Interviewer: The target is Repressor domain protein: MTENNKTMVTVFESKDFGKVRTVDIDNKIYFCGSDVAKALGYSRPADAITSHCKGVCVLPTPSAGGVQKTKFISEGDVYRLIAHSKLPSAERFESWIFDEVLPTIHKTGSYIAAGSEKTMN

The starting minibinder is: MSKKEKELKKLVKDFLKASKRFYKAVEEAEKKEPDPKEIDRMLDELVDLALALNDLAYSLPEKERKKAKKYRKKLFKKFLKYAKKLSQ

Predicted starting complex, target first:
């Protein structure tokens, strides 16, 4: 591999919730909408996204068959799906995303910016 | 105290005021019959609060960061309990 020429997809996995794909777009984190909806127990993920999400972004992502269009949802849309989920474990999903996934992304994505500010004085 | 530190303290104070108003609004809404449009509007407000807190959390001293995370969980738990009444 000589270079990255596509948006980097980062995958987080939980035994309880499966795999959730994430991307960073313009320093904002987005989540694969179908991965989140499935983790929250929605029987029709595409319908859940249409009904509840407001910040959908469609991105080409690599797959085994080539490049596929994938719907990514904003951090706020994750909260919206959590709020409408009937799955009893939605509170545990909220904790996983906001106490483990997002902090991990912040350590890898935005940690460098904090160090640079000290040296610019 | 630096200018940046004073600005951050003001943002935390403003966030706490907005959060208290939201918590009270949820309590008042719980006394009424659930309204899907009101729940959606309140969810947008909660989302704005949660995103504002996430932006602030990594600029806060460790003590304040822990308090902010605990408060975020309190707000979210309160709203989720209320919102789940609509699905019953």

Designer: Every structure and outcome here is a computed view of the interface, with nothing measured in a lab.

Interviewer: The first mutant carries N54→Y and L80→I. The binder's N54 hydrogen-bonds to target E75, and its L80 rests against target I82 and A83. Does the pair reduce affinity?

Designer: No, predicted affinity seems steady, so the starting design remains the current lead. Y54 trades the hydrogen bond for target F98, L102 and H106, while I80 keeps only I82. Gains and losses may cancel.

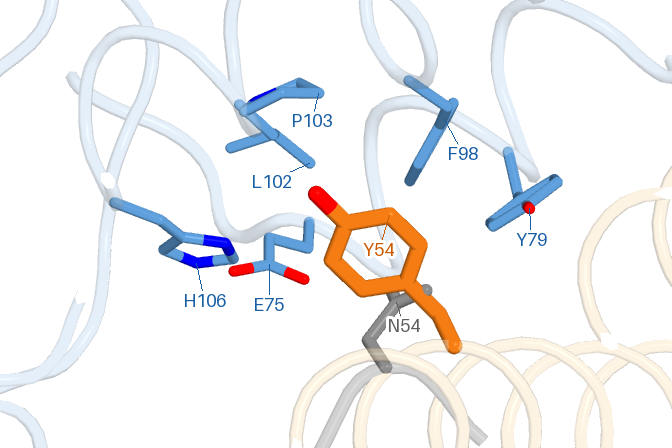
N54→Y near target E75, F98, L102 and H106, with old side chains gray, new ones orange and target residues blue. The close-ups each come from a single predicted structure, whose polar contacts are dashed; the description keeps to bonds found in a majority of the models.

Interviewer: D40→I and K73→Y replace salt bridges to target K54 and D99. Is the association less stable?

Designer: Yes, far less stable in the prediction, which finds no reliable binding arrangement. Losing two charge pairs could explain that, though I can't apportion the blame.

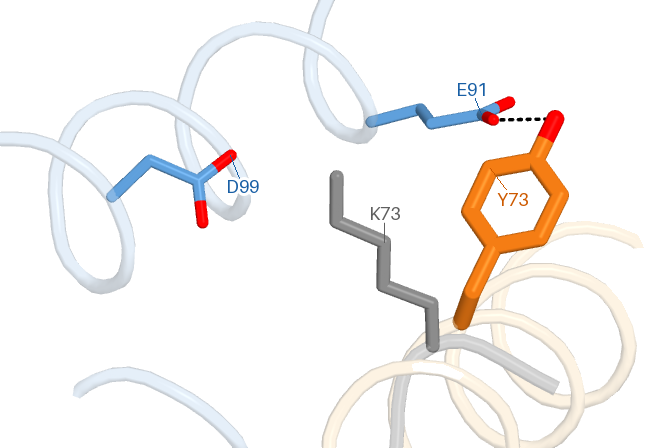
K73→Y with target E91 and D99.

Interviewer: A50→M changes a contact with target Y79, and D55→R a residue with no consistent partner. Is this a weaker binder?

Designer: No, it is predicted to be much stronger and becomes the current lead. M50 still meets Y79, and R55 has no consistent partner either, so the contacts explain little. Methionine may cover the ring better, and arginine may suit the acidic surroundings of target E75.

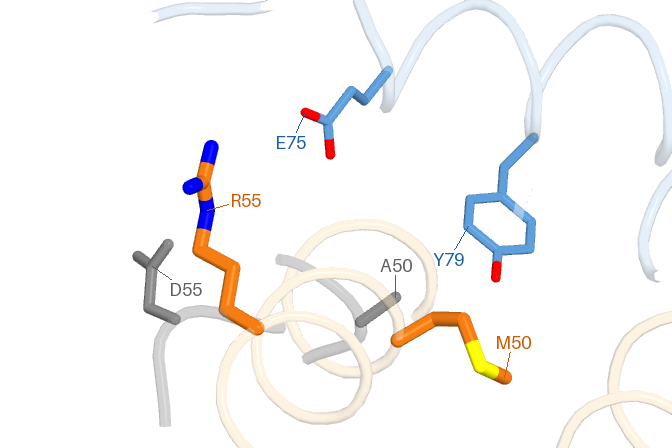
A50→M and D55→R with target E75 and Y79.

Interviewer: Next come L51→P and L80→S. L51 lies against target E75, G76 and Y79, while L80 grazes target I82 and E91. How does binding shift, if at all?

Designer: Sharply downward, the prediction says. The binder repositions, P51 retains only E75, and S80 loses touch. Proline probably disturbs the binder's second helix, though serine may contribute.

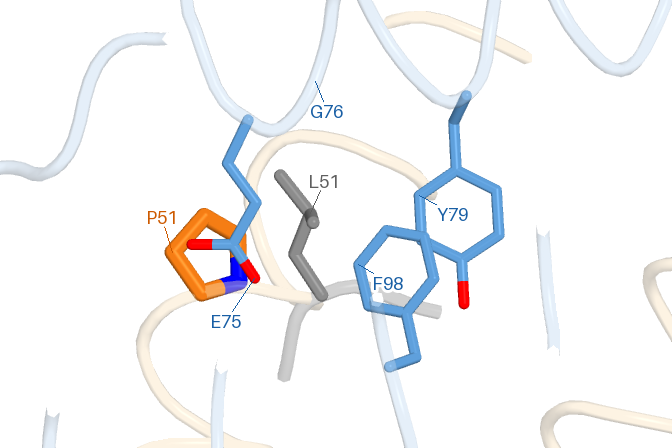
L51→P with target E75, G76, Y79 and F98.

Interviewer: L51→A alters that same leucine, and K77→L replaces a salt bridge to target E91. Is that positive, negative or null for affinity?

Designer: Strongly negative, as modelled. A51 only brushes target E75, L77 touches E91 without pairing charges, and the binder moves. Alanine may be too small to fill the space, but the lost bridge could also matter.

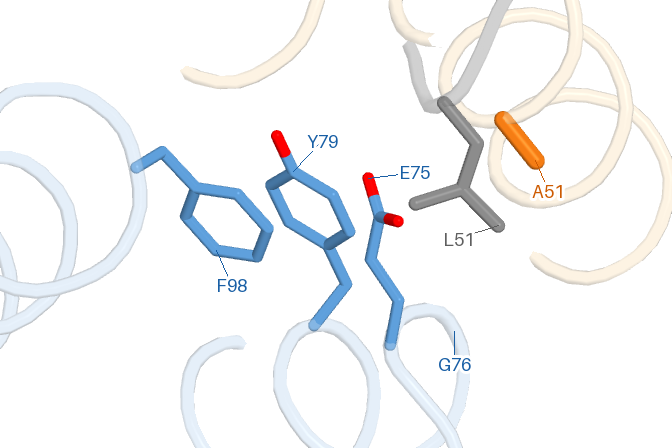
L51→A with target E75, G76, Y79 and F98.

Interviewer: Consider D44→Q and K73→N. D44 bridges to target K54 and R80. K73 now bridges to target E94 and D99 and hydrogen-bonds to S95. Does affinity fall?

Designer: Yes, predicted affinity decreases. Q44 hydrogen-bonds to both old partners, N73 hardly reaches E94, and the binder shifts. Neutral amides seem poor substitutes for charges at one or both sites.

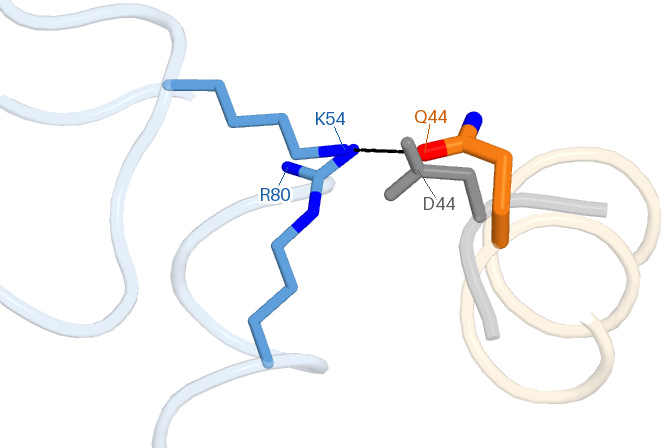
D44→Q with target K54 and R80.

Interviewer: R72→N replaces salt bridges to target E94 and D99. F79→M replaces the binder ring lying against target Y79 and A83. Does the complex become less stable?

Designer: Yes, its computed stability drops steeply. Neither new residue holds a contact, and the binder settles differently. Asparagine is short and uncharged, and methionine lacks the flat ring, so either could be responsible.

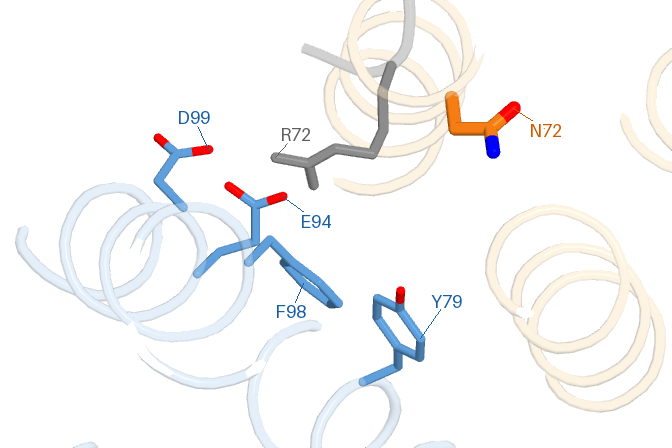
R72→N with target Y79, E94, F98 and D99.

Interviewer: D40→T alters the bridge to target K54, and L86→G a residue with no regular target contact. Is this mutant weaker?

Designer: Yes, it is predicted to be weaker. Neither replacement engages the target, and the binder's V47 and L51 lose target Y79. The missing charge may matter, or glycine may loosen the third helix.

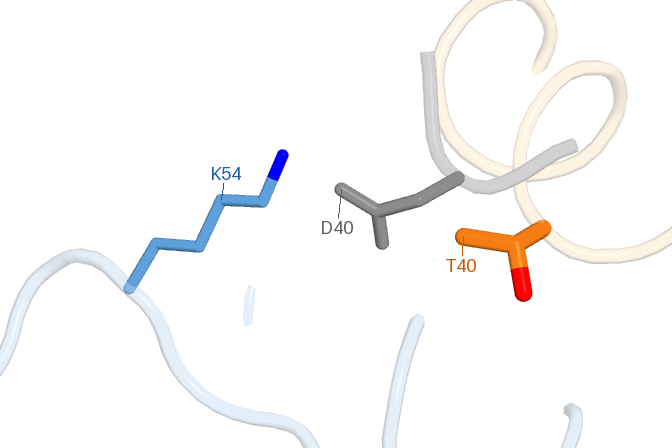
D40→T with target K54.

Interviewer: E7→K changes a first-helix residue without a target partner, and L51→V the leucine against target E75, G76 and Y79. Which way does binding go, if anywhere?

Designer: Upward in the prediction, making this the current lead. V51 keeps E75 and Y79, K7 has no partner, and the binder's D40 loses its bridge. The contacts don't explain the gain. Valine may fit more snugly than leucine while offering bulk that alanine lacks, or the added positive charge may favor this acidic surface.

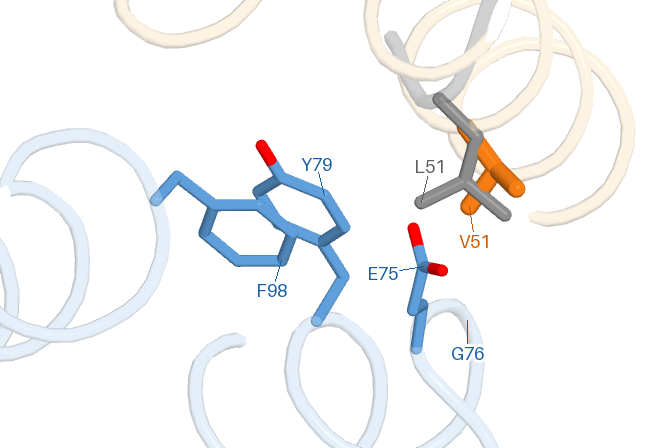
L51→V with target E75, G76, Y79 and F98.

Interviewer: Now M50→F and F76→G. M50 touches target Y79, and F76 nestles among target Y79, I82, E91 and E94. How do you rate them?

Designer: Very negative for predicted affinity. F50 still meets Y79, but the binder's G76 contacts nothing, and several salt bridges disappear. Removing the ring likely leaves a cavity, although the bulkier F50 may also interfere.

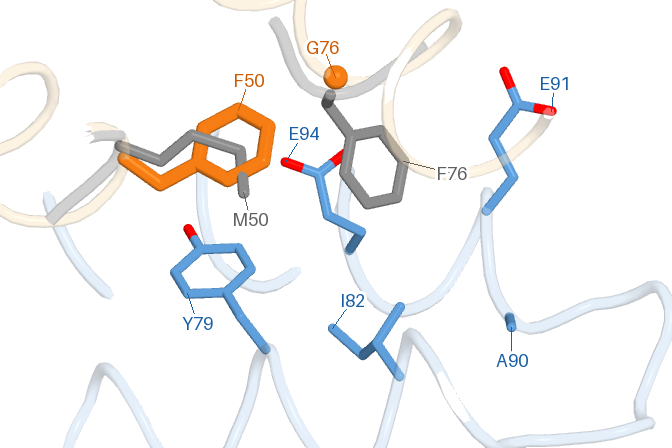
F76→G and M50→F with target Y79, I82, A90, E91 and E94.

Interviewer: F76→W enlarges that ring, and D44→S changes the partner of target K54 and R80. Do they reduce affinity?

Designer: Yes, expected affinity falls greatly. W76 reaches target A83 and hydrogen-bonds to E94, but the binder is displaced and S44 only skims its partners. Tryptophan may be too large, and the lost charge pairs could be costly too.

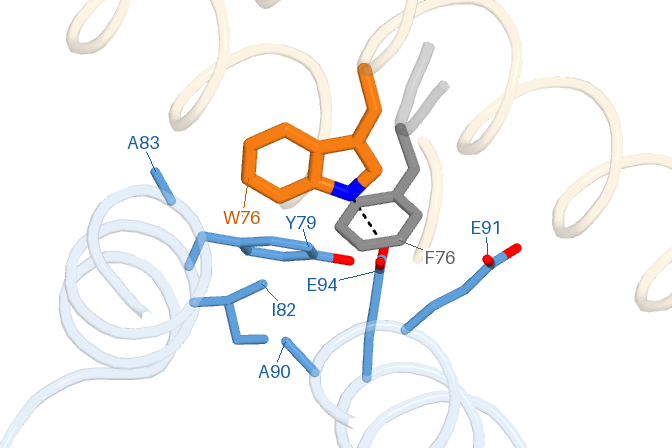
F76→W with target Y79, I82, A83, A90, E91 and E94.

Interviewer: F76→Y adds a hydroxyl to the same ring, while V47→N changes a residue against target G76, Y79 and R80. Is the association less stable?

Designer: Yes, much less, as modelled. N47 hydrogen-bonds to the target's G76 backbone but loses the other two, and Y76 scarcely reaches target Y79 and I82. Added polarity probably suits this largely nonpolar patch poorly.

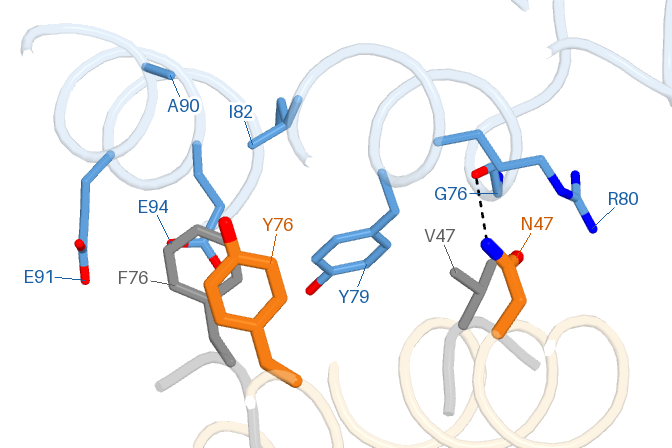
F76→Y and V47→N with target G76, Y79, R80 and I82.

Interviewer: Suppose F76→Y comes with K77→F, where the lysine now just brushes target E91. Is the binder weaker?

Designer: Yes, far weaker by prediction. F77 lies against E91, and Y76 keeps three target neighbors but misses I82. Every replacement of F76 fares badly, suggesting a close fit for phenylalanine, though none comes alone.

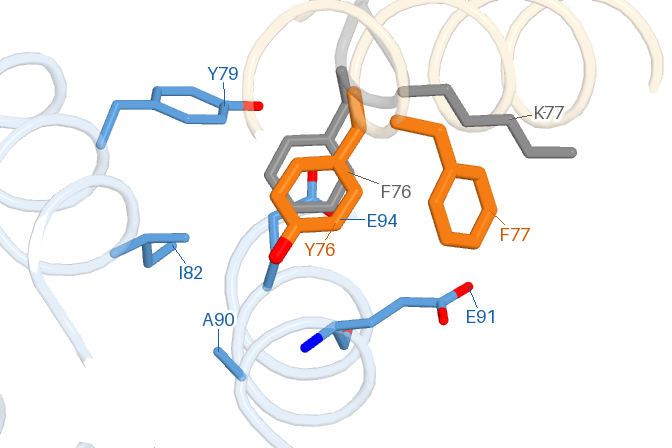
F76→Y and K77→F with target Y79, I82, E91 and E94.

Interviewer: Take N54→L and K69→N. N54 now grazes target F98 and L102, and K69 leans on target D99. Is there any shift in binding?

Designer: Essentially none is predicted, so the current lead stays. L54 sits against target E75, F98 and L102, while N69 loses contact. As with tyrosine, extra nonpolar contact at binder position 54 brings no evident benefit.

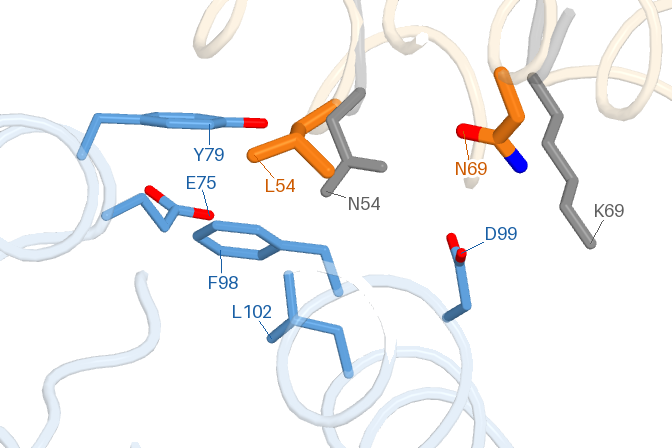
N54→L and K69→N with target E75, F98, D99 and L102.

Interviewer: R55→E reverses a charge that, in the current lead, bridges to target E75. K69→Q changes the contact with target D99. Positive, negative or null?

Designer: Negative, most likely, for computed affinity. E55 puts a like charge beside E75, and Q69 only brushes target F98. Since the mutant with N69 holds steady, repulsion is the likelier cause, which also fits the gain when D55 is replaced.

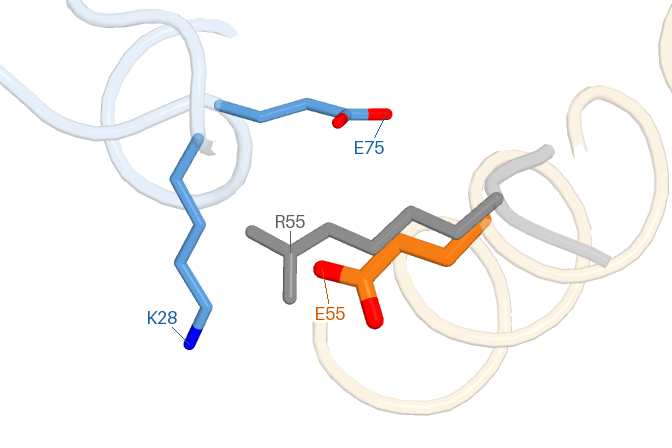
R55→E with target K28 and E75.

Interviewer: K3→R alters a residue without a target partner. Y58→E replaces a ring that touches target L102, P103 and H106 and hydrogen-bonds to the F98 backbone. Does affinity decrease?

Designer: No, predicted affinity seems steady, and the current lead is unchanged. E58 keeps only P103, and R3 makes no lasting contact. This edge may contribute little, or contacts gained elsewhere may compensate.

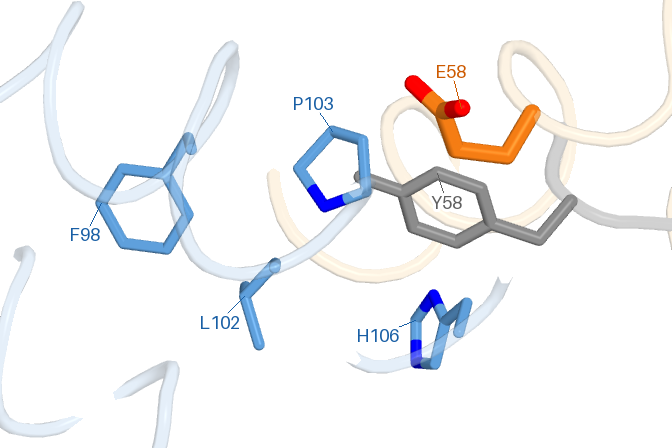
Y58→E with target F98, L102, P103 and H106.

Interviewer: Which design comes out best?

Designer: The one carrying E7→K, A50→M, L51→V and D55→R, predicted to bind far better than the start: MSKKEKKLKKLVKDFLKASKRFYKAVEEAEKKEPDPKEIDRMLDELVDLMVALNRLAYSLPEKERKKAKKYRKKLFKKFLKYAKKLSQ

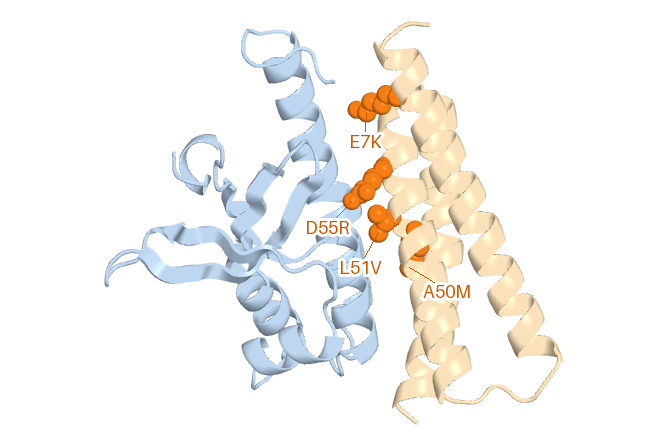
The final complex, with the target pale blue, the binder pale orange and side chains that differ from the start as orange spheres.

Interviewer: What does this target want from a binder?

Designer: The predictions favor a closely fitted nonpolar core around target Y79, made of the binder's V47, M50, V51, F76 and F79. Around it, they favor complementary charges: binder D44 for target K54 and R80, R55 for target E75, and R72 and K73 for target E94 and D99. Binder positions 54, 58 and 69 look more tolerant.

Because the mutations come in pairs, individual roles remain inferences. Still, the predictions argue against resizing F76, making the core polar, placing alanine or proline at 51, putting an acid at 55, or neutralizing the charges at 44, 72 and 73.